Side-chain edits in a nanobody designed against a YCII-related domain-containing protein

A tryptophan marked the site on the target, a YCII-related domain-containing protein. It belonged to a helical surface that mixed hydrophobic and charged side chains and lay beside a β-strand. The binder was a 118-residue nanobody (VHH). Every structure and binding outcome below came from computation, and none was measured.

Target sequence: MLFMLRFYDKPDTFALRQRLLPAHLAWLESRKQSIKLAGSLRAEPDGNPDGACWLVEAENFAGAERCYLDDPFWVEGMRERVEVRSLSKAFDGKVEV

Starting nanobody sequence: EVQLVESGGGLVQPGGSLRLSCAASGYTGVFYIMGWYRQAPGKGREFVAAILSDGSPFYADSVKGRFTISRDNSKNTVYLQMNSLRAEDTAVYYCAARTSSGTGRHYWGQGTQVTVSS

Folding the sequences together gives this model.
Amino acid sequence: MLFMLRFYDKPDTFALRQRLLPAHLAWLESRKQSIKLAGSLRAEPDGNPDGACWLVEAENFAGAERCYLDDPFWVEGMRERVEVRSLSKAFDGKVEV
Amino acid sequence: EVQLVESGGGLVQPGGSLRLSCAASGYTGVFYIMGWYRQAPGKGREFVAAILSDGSPFYADSVKGRFTISRDNSKNTVYLQMNSLRAEDTAVYYCAARTSSGTGRHYWGQGTQVTVSS
């Protein structure tokens, strides 16, 4: 079952983000079985990130909520909030991005 | 204003038990998720356990089988029963809570010290 996770970062956290980024990327690599896509979001293409969007494969909503709880960005308090939604693909085929 | 206040920390011998509590004030709803994190001296903060409003629990591998998380939605309180404590469990334990999946805010407590030493 697919889920979309939308993270919103606290303001003025870019320095913290850059300090945590190596640990975060290593953590994401260890989770690529379930976190199928992870990307940072920006209001402008060349601006600083202000959040993230993940596509997560999990059994249910509880599994989707579990998947971020030990992420360095989450545990160090960089994220202000998260939205979790189930996601239905418009088409049944595989999607490459 | 939302406040999370931890209690129940202290000094305990290896193999002992402690029960942490975290009471929330300043919020009239039910928190969607409540949980516990910890930070040992000189280390980053790490996830310990979390519990959804429906009672579904999650645990870090390092504490699974030894710690039990629970909550009382009527009191906006989360508990952590810590059994078979080890020296590596020594840390400041922080309560955390999130109000909803849609527009929810994420809040942190001030922490309570747990020390496991012989």

Residues were numbered sequentially along each chain, not by an antibody scheme. In the starting model, nanobody Y32 and I33 in CDR1 lay against target E65 and L69, respectively, while L52 and F58 in CDR2 covered target A62 and its neighbours. Framework Y37, R45 and F47 reached the target between R66 and E76. In CDR3, R98 formed a salt bridge with target E65, and H106 met target W74 and the backbone of E80. Each variant was compared with the parent sequence, meaning the best design up to that point. All edits were in the nanobody.

The first variant combined A50L and F58I in CDR2 and was predicted to bind much worse. In the parent sequence, A50 had only grazed target L69, while the F58 ring rested against target A62 and R66. The variant could not be placed reliably on the target. Crowding at position 50 or loss of the flat ring could have been responsible.

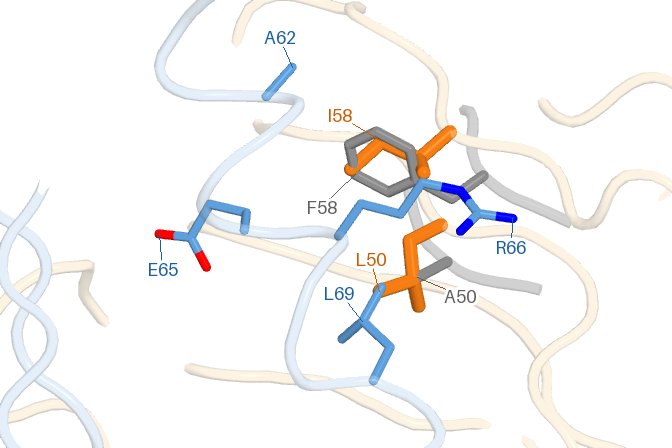
F58I and A50L near target A62, E65, R66 and L69, with old side chains in gray, new ones in orange and target residues in blue. Throughout, dashed lines are the polar contacts of just the one model drawn; a bond that most other predictions lack is treated as absent in the text.

With F58L in CDR2 and H106R in CDR3, predicted affinity fell. L58 kept the contact with target R66 but exchanged A62 for L69. R106 still lay against target W74 and hydrogen-bonded to the backbone of W74 and R79, but the main-chain hydrogen bond from H106 to target E80 was gone. Either rearrangement could have outweighed the new contacts.

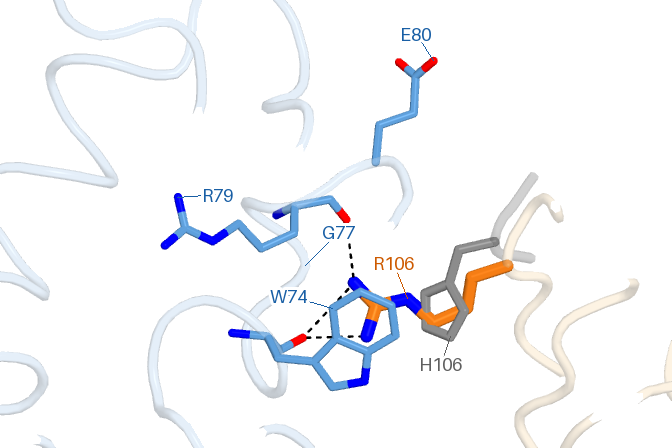
H106R beside target W74, G77, R79 and E80.

Pairing L52I in CDR2 with G104F in CDR3 made the nanobody much less likely to bind, by the model. L52 had touched target A62 and E65, and G104 had passed lightly over target E80 and R81. No dependable complex emerged. A phenyl ring may not have fitted so near the strand, although the altered branching at position 52 was also a possible cause.

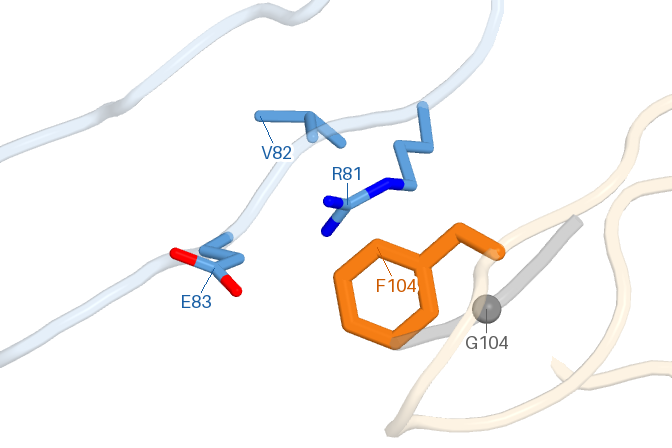
G104F beside target R81, V82 and E83.

The CDR1 edit I33M, made alone, was predicted to be strongly beneficial. Isoleucine had contacted only target L69, whereas methionine lay against both L69 and E65. Its longer, unbranched side chain probably followed the helix surface more closely. The gain came despite the loss of a hydrogen bond from nanobody Y37 to the backbone of target L69. This variant became the parent sequence.

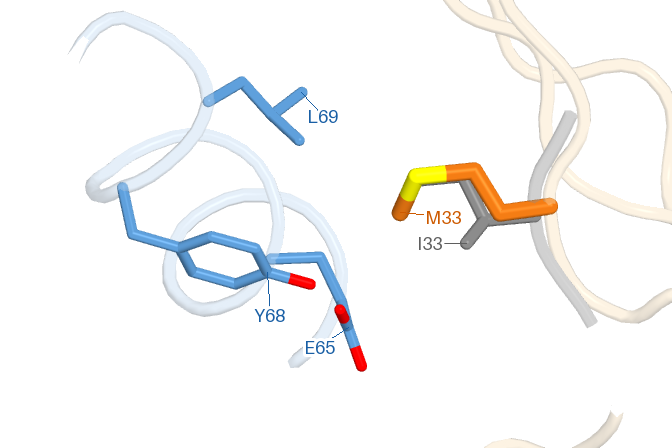
I33M beside target E65, Y68 and L69.

For M33Y together with A50I, predicted affinity was far lower. The model gave no trustworthy arrangement in which to look for the contacts of M33 with target E65 and L69. Both edits added bulk beside target L69, which A50 had just reached, so crowding was plausible, though it could not be assigned to either one.

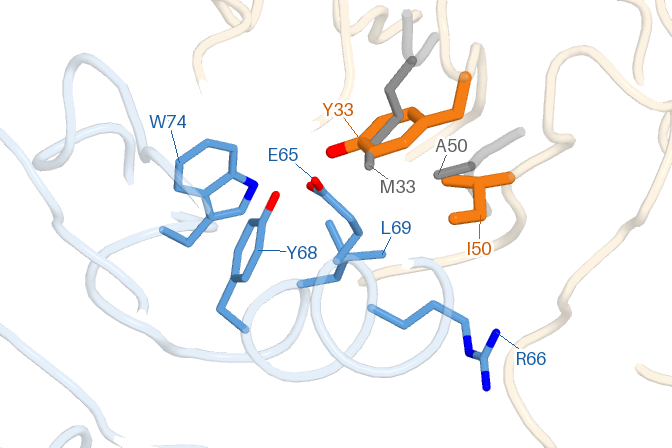
M33Y and A50I near target E65, R66, Y68, L69 and W74.

The single CDR2 edit L52Y was predicted to be strongly deleterious. Leucine had rested on target A62, and with tyrosine the binding mode became uncertain. This suggested that the space over the small alanine suited leucine better than a long, rigid ring.

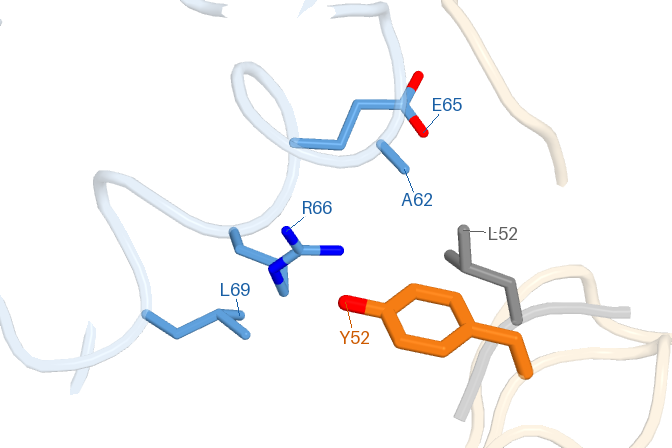
L52Y beside target A62, E65, R66 and L69.

When R105S was introduced in CDR3, predicted affinity fell sharply. Arginine had lain along target E80 and formed a salt bridge with it, while serine made only glancing contact with target E80 and R81. In this parent sequence, the reach and positive charge of arginine apparently helped hold the loop against the strand.

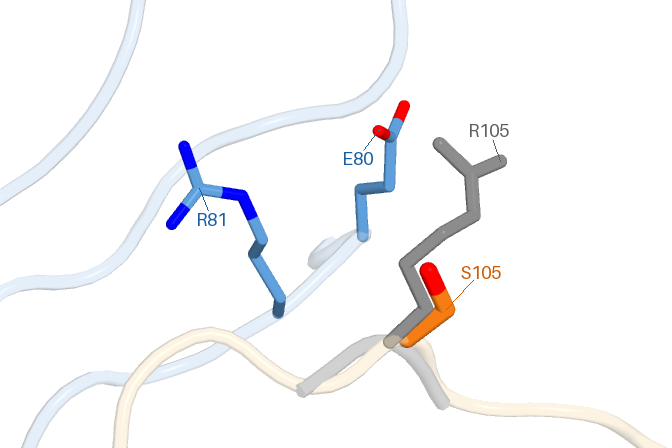
R105S beside target E80 and R81.

A variant carrying F58Y and H106K was predicted to bind far worse. In the parent sequence, F58 spanned target A62, R66 and L69, and H106 contacted target W74 and the E80 backbone. The variant had no well-defined position on the target. The added hydroxyl at 58 or the flexible cation at 106 may have fitted poorly, but their effects were not separated.

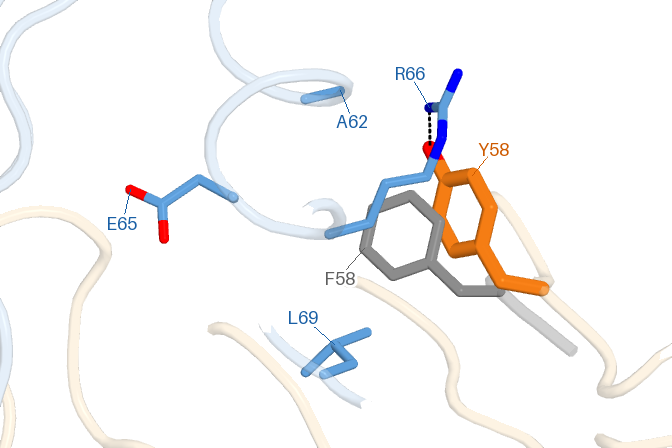
F58Y beside target A62, E65, R66 and L69.

M33L in CDR1, combined with G104P in CDR3, left the nanobody much less likely to bind, by the model. No reliable complex was obtained. Leucine may have lacked the reach of methionine across target E65 and L69. Equally, proline may have distorted the loop where glycine had skimmed target R81 and V82, since it restricts the backbone and has no amide hydrogen to donate.

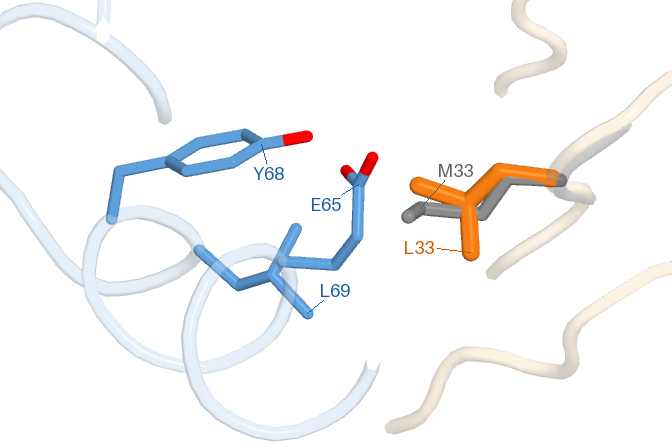
M33L beside target E65, Y68 and L69, with the variant superimposed on the earlier design's pose.

Predicted affinity for the variant with Y59R in CDR2 and R98K in CDR3 was lower. The backbone of Y59 had hydrogen-bonded to target R66, which R59 only brushed, now bringing a like charge nearby. K98 retained the salt bridge to target E65 and the hydrogen bond to Y68, and replaced side-chain contact with target V82 by a hydrogen bond to its backbone. Elsewhere, nanobody M33 lost target E65 and nanobody R105 lost target E80. Preserving the charge at 98 was thus not enough to preserve the surrounding interface in this pairing.

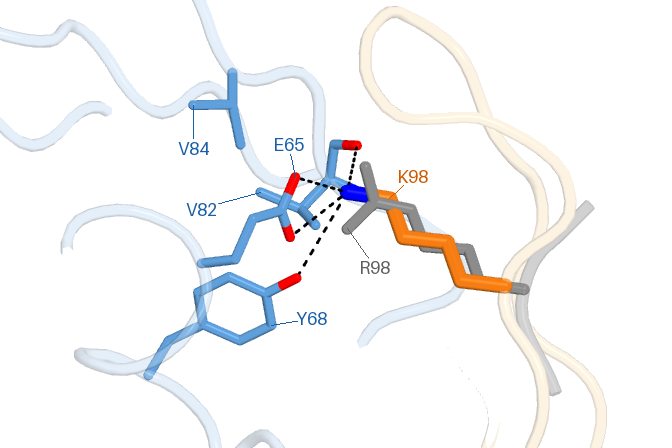
R98K beside target E65, Y68, V82 and V84.

The CDR3 edits S101G and T103D were together predicted to be neutral. S101 had lightly touched target E65 and V84, and G101 was similarly loose near target R85. D103 gave up the threonine's contact with target E83 and only grazed R81 and V82, while nanobody R98 lost its hydrogen bond to target Y68. These contacts seemed dispensable here, unless the changes offset each other. The edits were not carried forward.

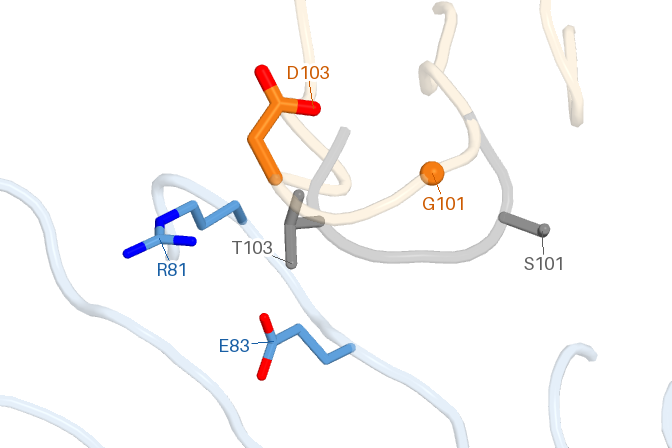
T103D and S101G near target R81 and E83.

With G102E and T103Y in the same loop, predicted affinity dropped steeply. G102 had run lightly along target V82 to R85, and T103 had rested on target E83. The model could not settle on a complex. Larger side chains may have obstructed the approach to the strand, and the new glutamate may have been repelled by target E83.

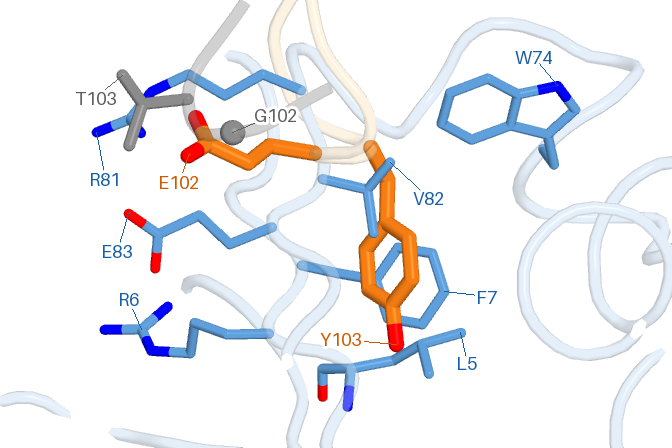
T103Y and G102E near target L5, R6, F7, W74 and R81 to E83, with the variant superimposed on the earlier design's pose.

Another CDR3 pair, T103I and G104S, was predicted to bind much worse. I103 contacted target R81 instead of E83, and S104, like glycine, made only light contact with the strand. Nanobody R98 gained contact with target W74, while nanobody R105 no longer lay closely along target E80. These modest shifts did not readily explain so large a decline.

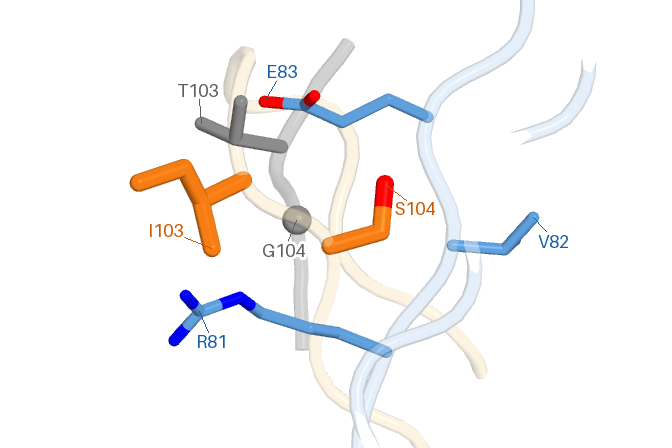
G104S and T103I near target R81, V82 and E83.

For Y32R in CDR1 with S56E in CDR2, predicted affinity rose. Tyrosine had touched and hydrogen-bonded to target E65, and arginine formed a salt bridge with it. E56 just reached target A62, where serine had made no stable contact. Nanobody L52 regained contact with target E65, and nanobody S101 gained hydrogen bonds to target E65 and the V84 backbone. Nanobody R105 lost its contact and salt bridge with target E80, so that pairing was not always required. The new charge pair was a plausible source of the gain, although neither edit was isolated. Both entered the parent sequence.

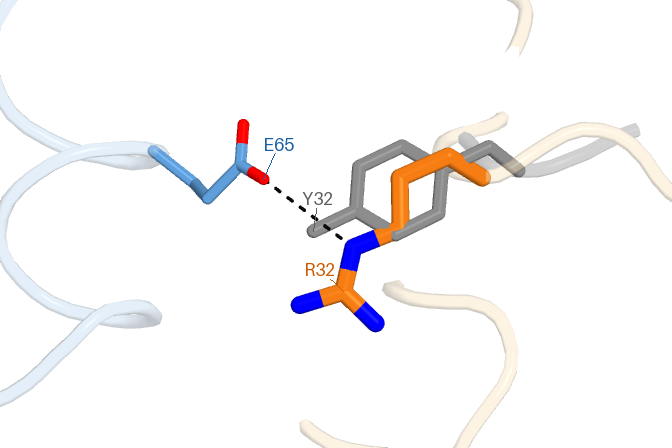
Y32R beside target E65.

R32N, tested alone, was predicted to be strongly deleterious. Arginine had supplied a salt bridge to target E65, and with asparagine the nanobody could not be positioned with any certainty. Since uncharged tyrosine had earlier supported a complex, asparagine probably suffered from its short reach as well as its lack of charge.

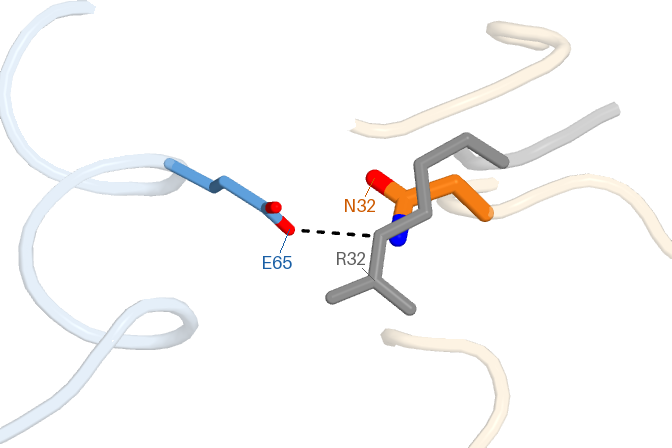
R32N beside target E65.

The variant with S101V and H106Q in CDR3 was predicted to bind better. V101 kept the main-chain hydrogen bond with target V84 and added hydrophobic contact with that residue, giving up the serine's hydrogen bonds to target E65 and R85. Q106, like histidine, lay against target W74 and bonded to the E80 backbone. Nanobody L52 lost its contact with target E65, and nanobody T103 and R105 lost theirs with target R81. The valine–valine contact may have driven the gain, but the edits were tested only together. Both were kept.

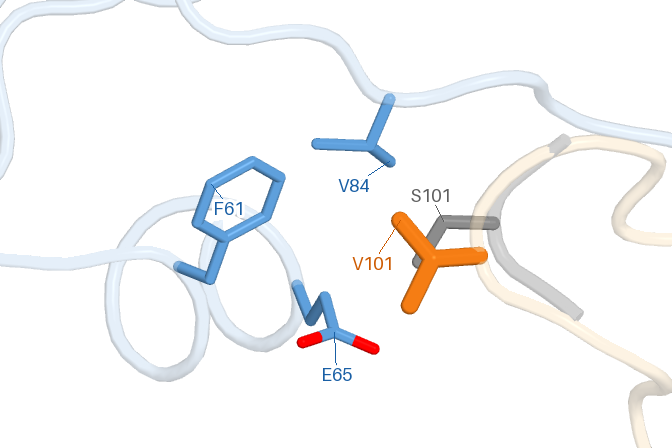
S101V beside target F61, E65 and V84.

This variant was the best design overall. It carried Y32R, I33M, S56E, S101V and H106Q, had a confidently modelled interface, and was predicted to bind far better than the starting nanobody.

Final nanobody sequence: EVQLVESGGGLVQPGGSLRLSCAASGYTGVFRMMGWYRQAPGKGREFVAAILSDGEPFYADSVKGRFTISRDNSKNTVYLQMNSLRAEDTAVYYCAARTSVGTGRQYWGQGTQVTVSS

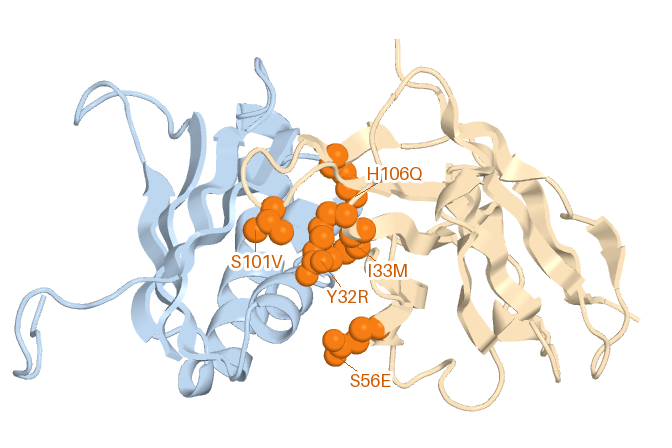
The final complex, with the target in pale blue, the nanobody in pale orange and side chains that differ from the start as orange spheres.

On the helical face, the predictions favored long, positively charged side chains around target E65, supplied by nanobody R32 and R98, and a flexible hydrophobic methionine at 33 spanning target E65 and L69. Nanobody L52 and F58 provided leucine and aromatic cover for target A62, with F58 extending to R66 and L69. Framework Y37, R45, F47 and W108, never edited, completed the surface from target R66 to G77. Along the strand, the favored arrangement used main-chain hydrogen bonds from nanobody V101, G104 and Q106 to target V84, V82 and E80, respectively, with a compact hydrophobic side chain at 101 and glutamine against target W74 at 106.

The clearest edits to avoid, by the predictions, were asparagine at nanobody position 32, tyrosine at 52 and, at least before Y32R and S56E, serine at 105. Enlarging A50, replacing F58, G102 or G104, and placing lysine or arginine at 106 were also disfavored, though only in paired edits that left their individual costs uncertain.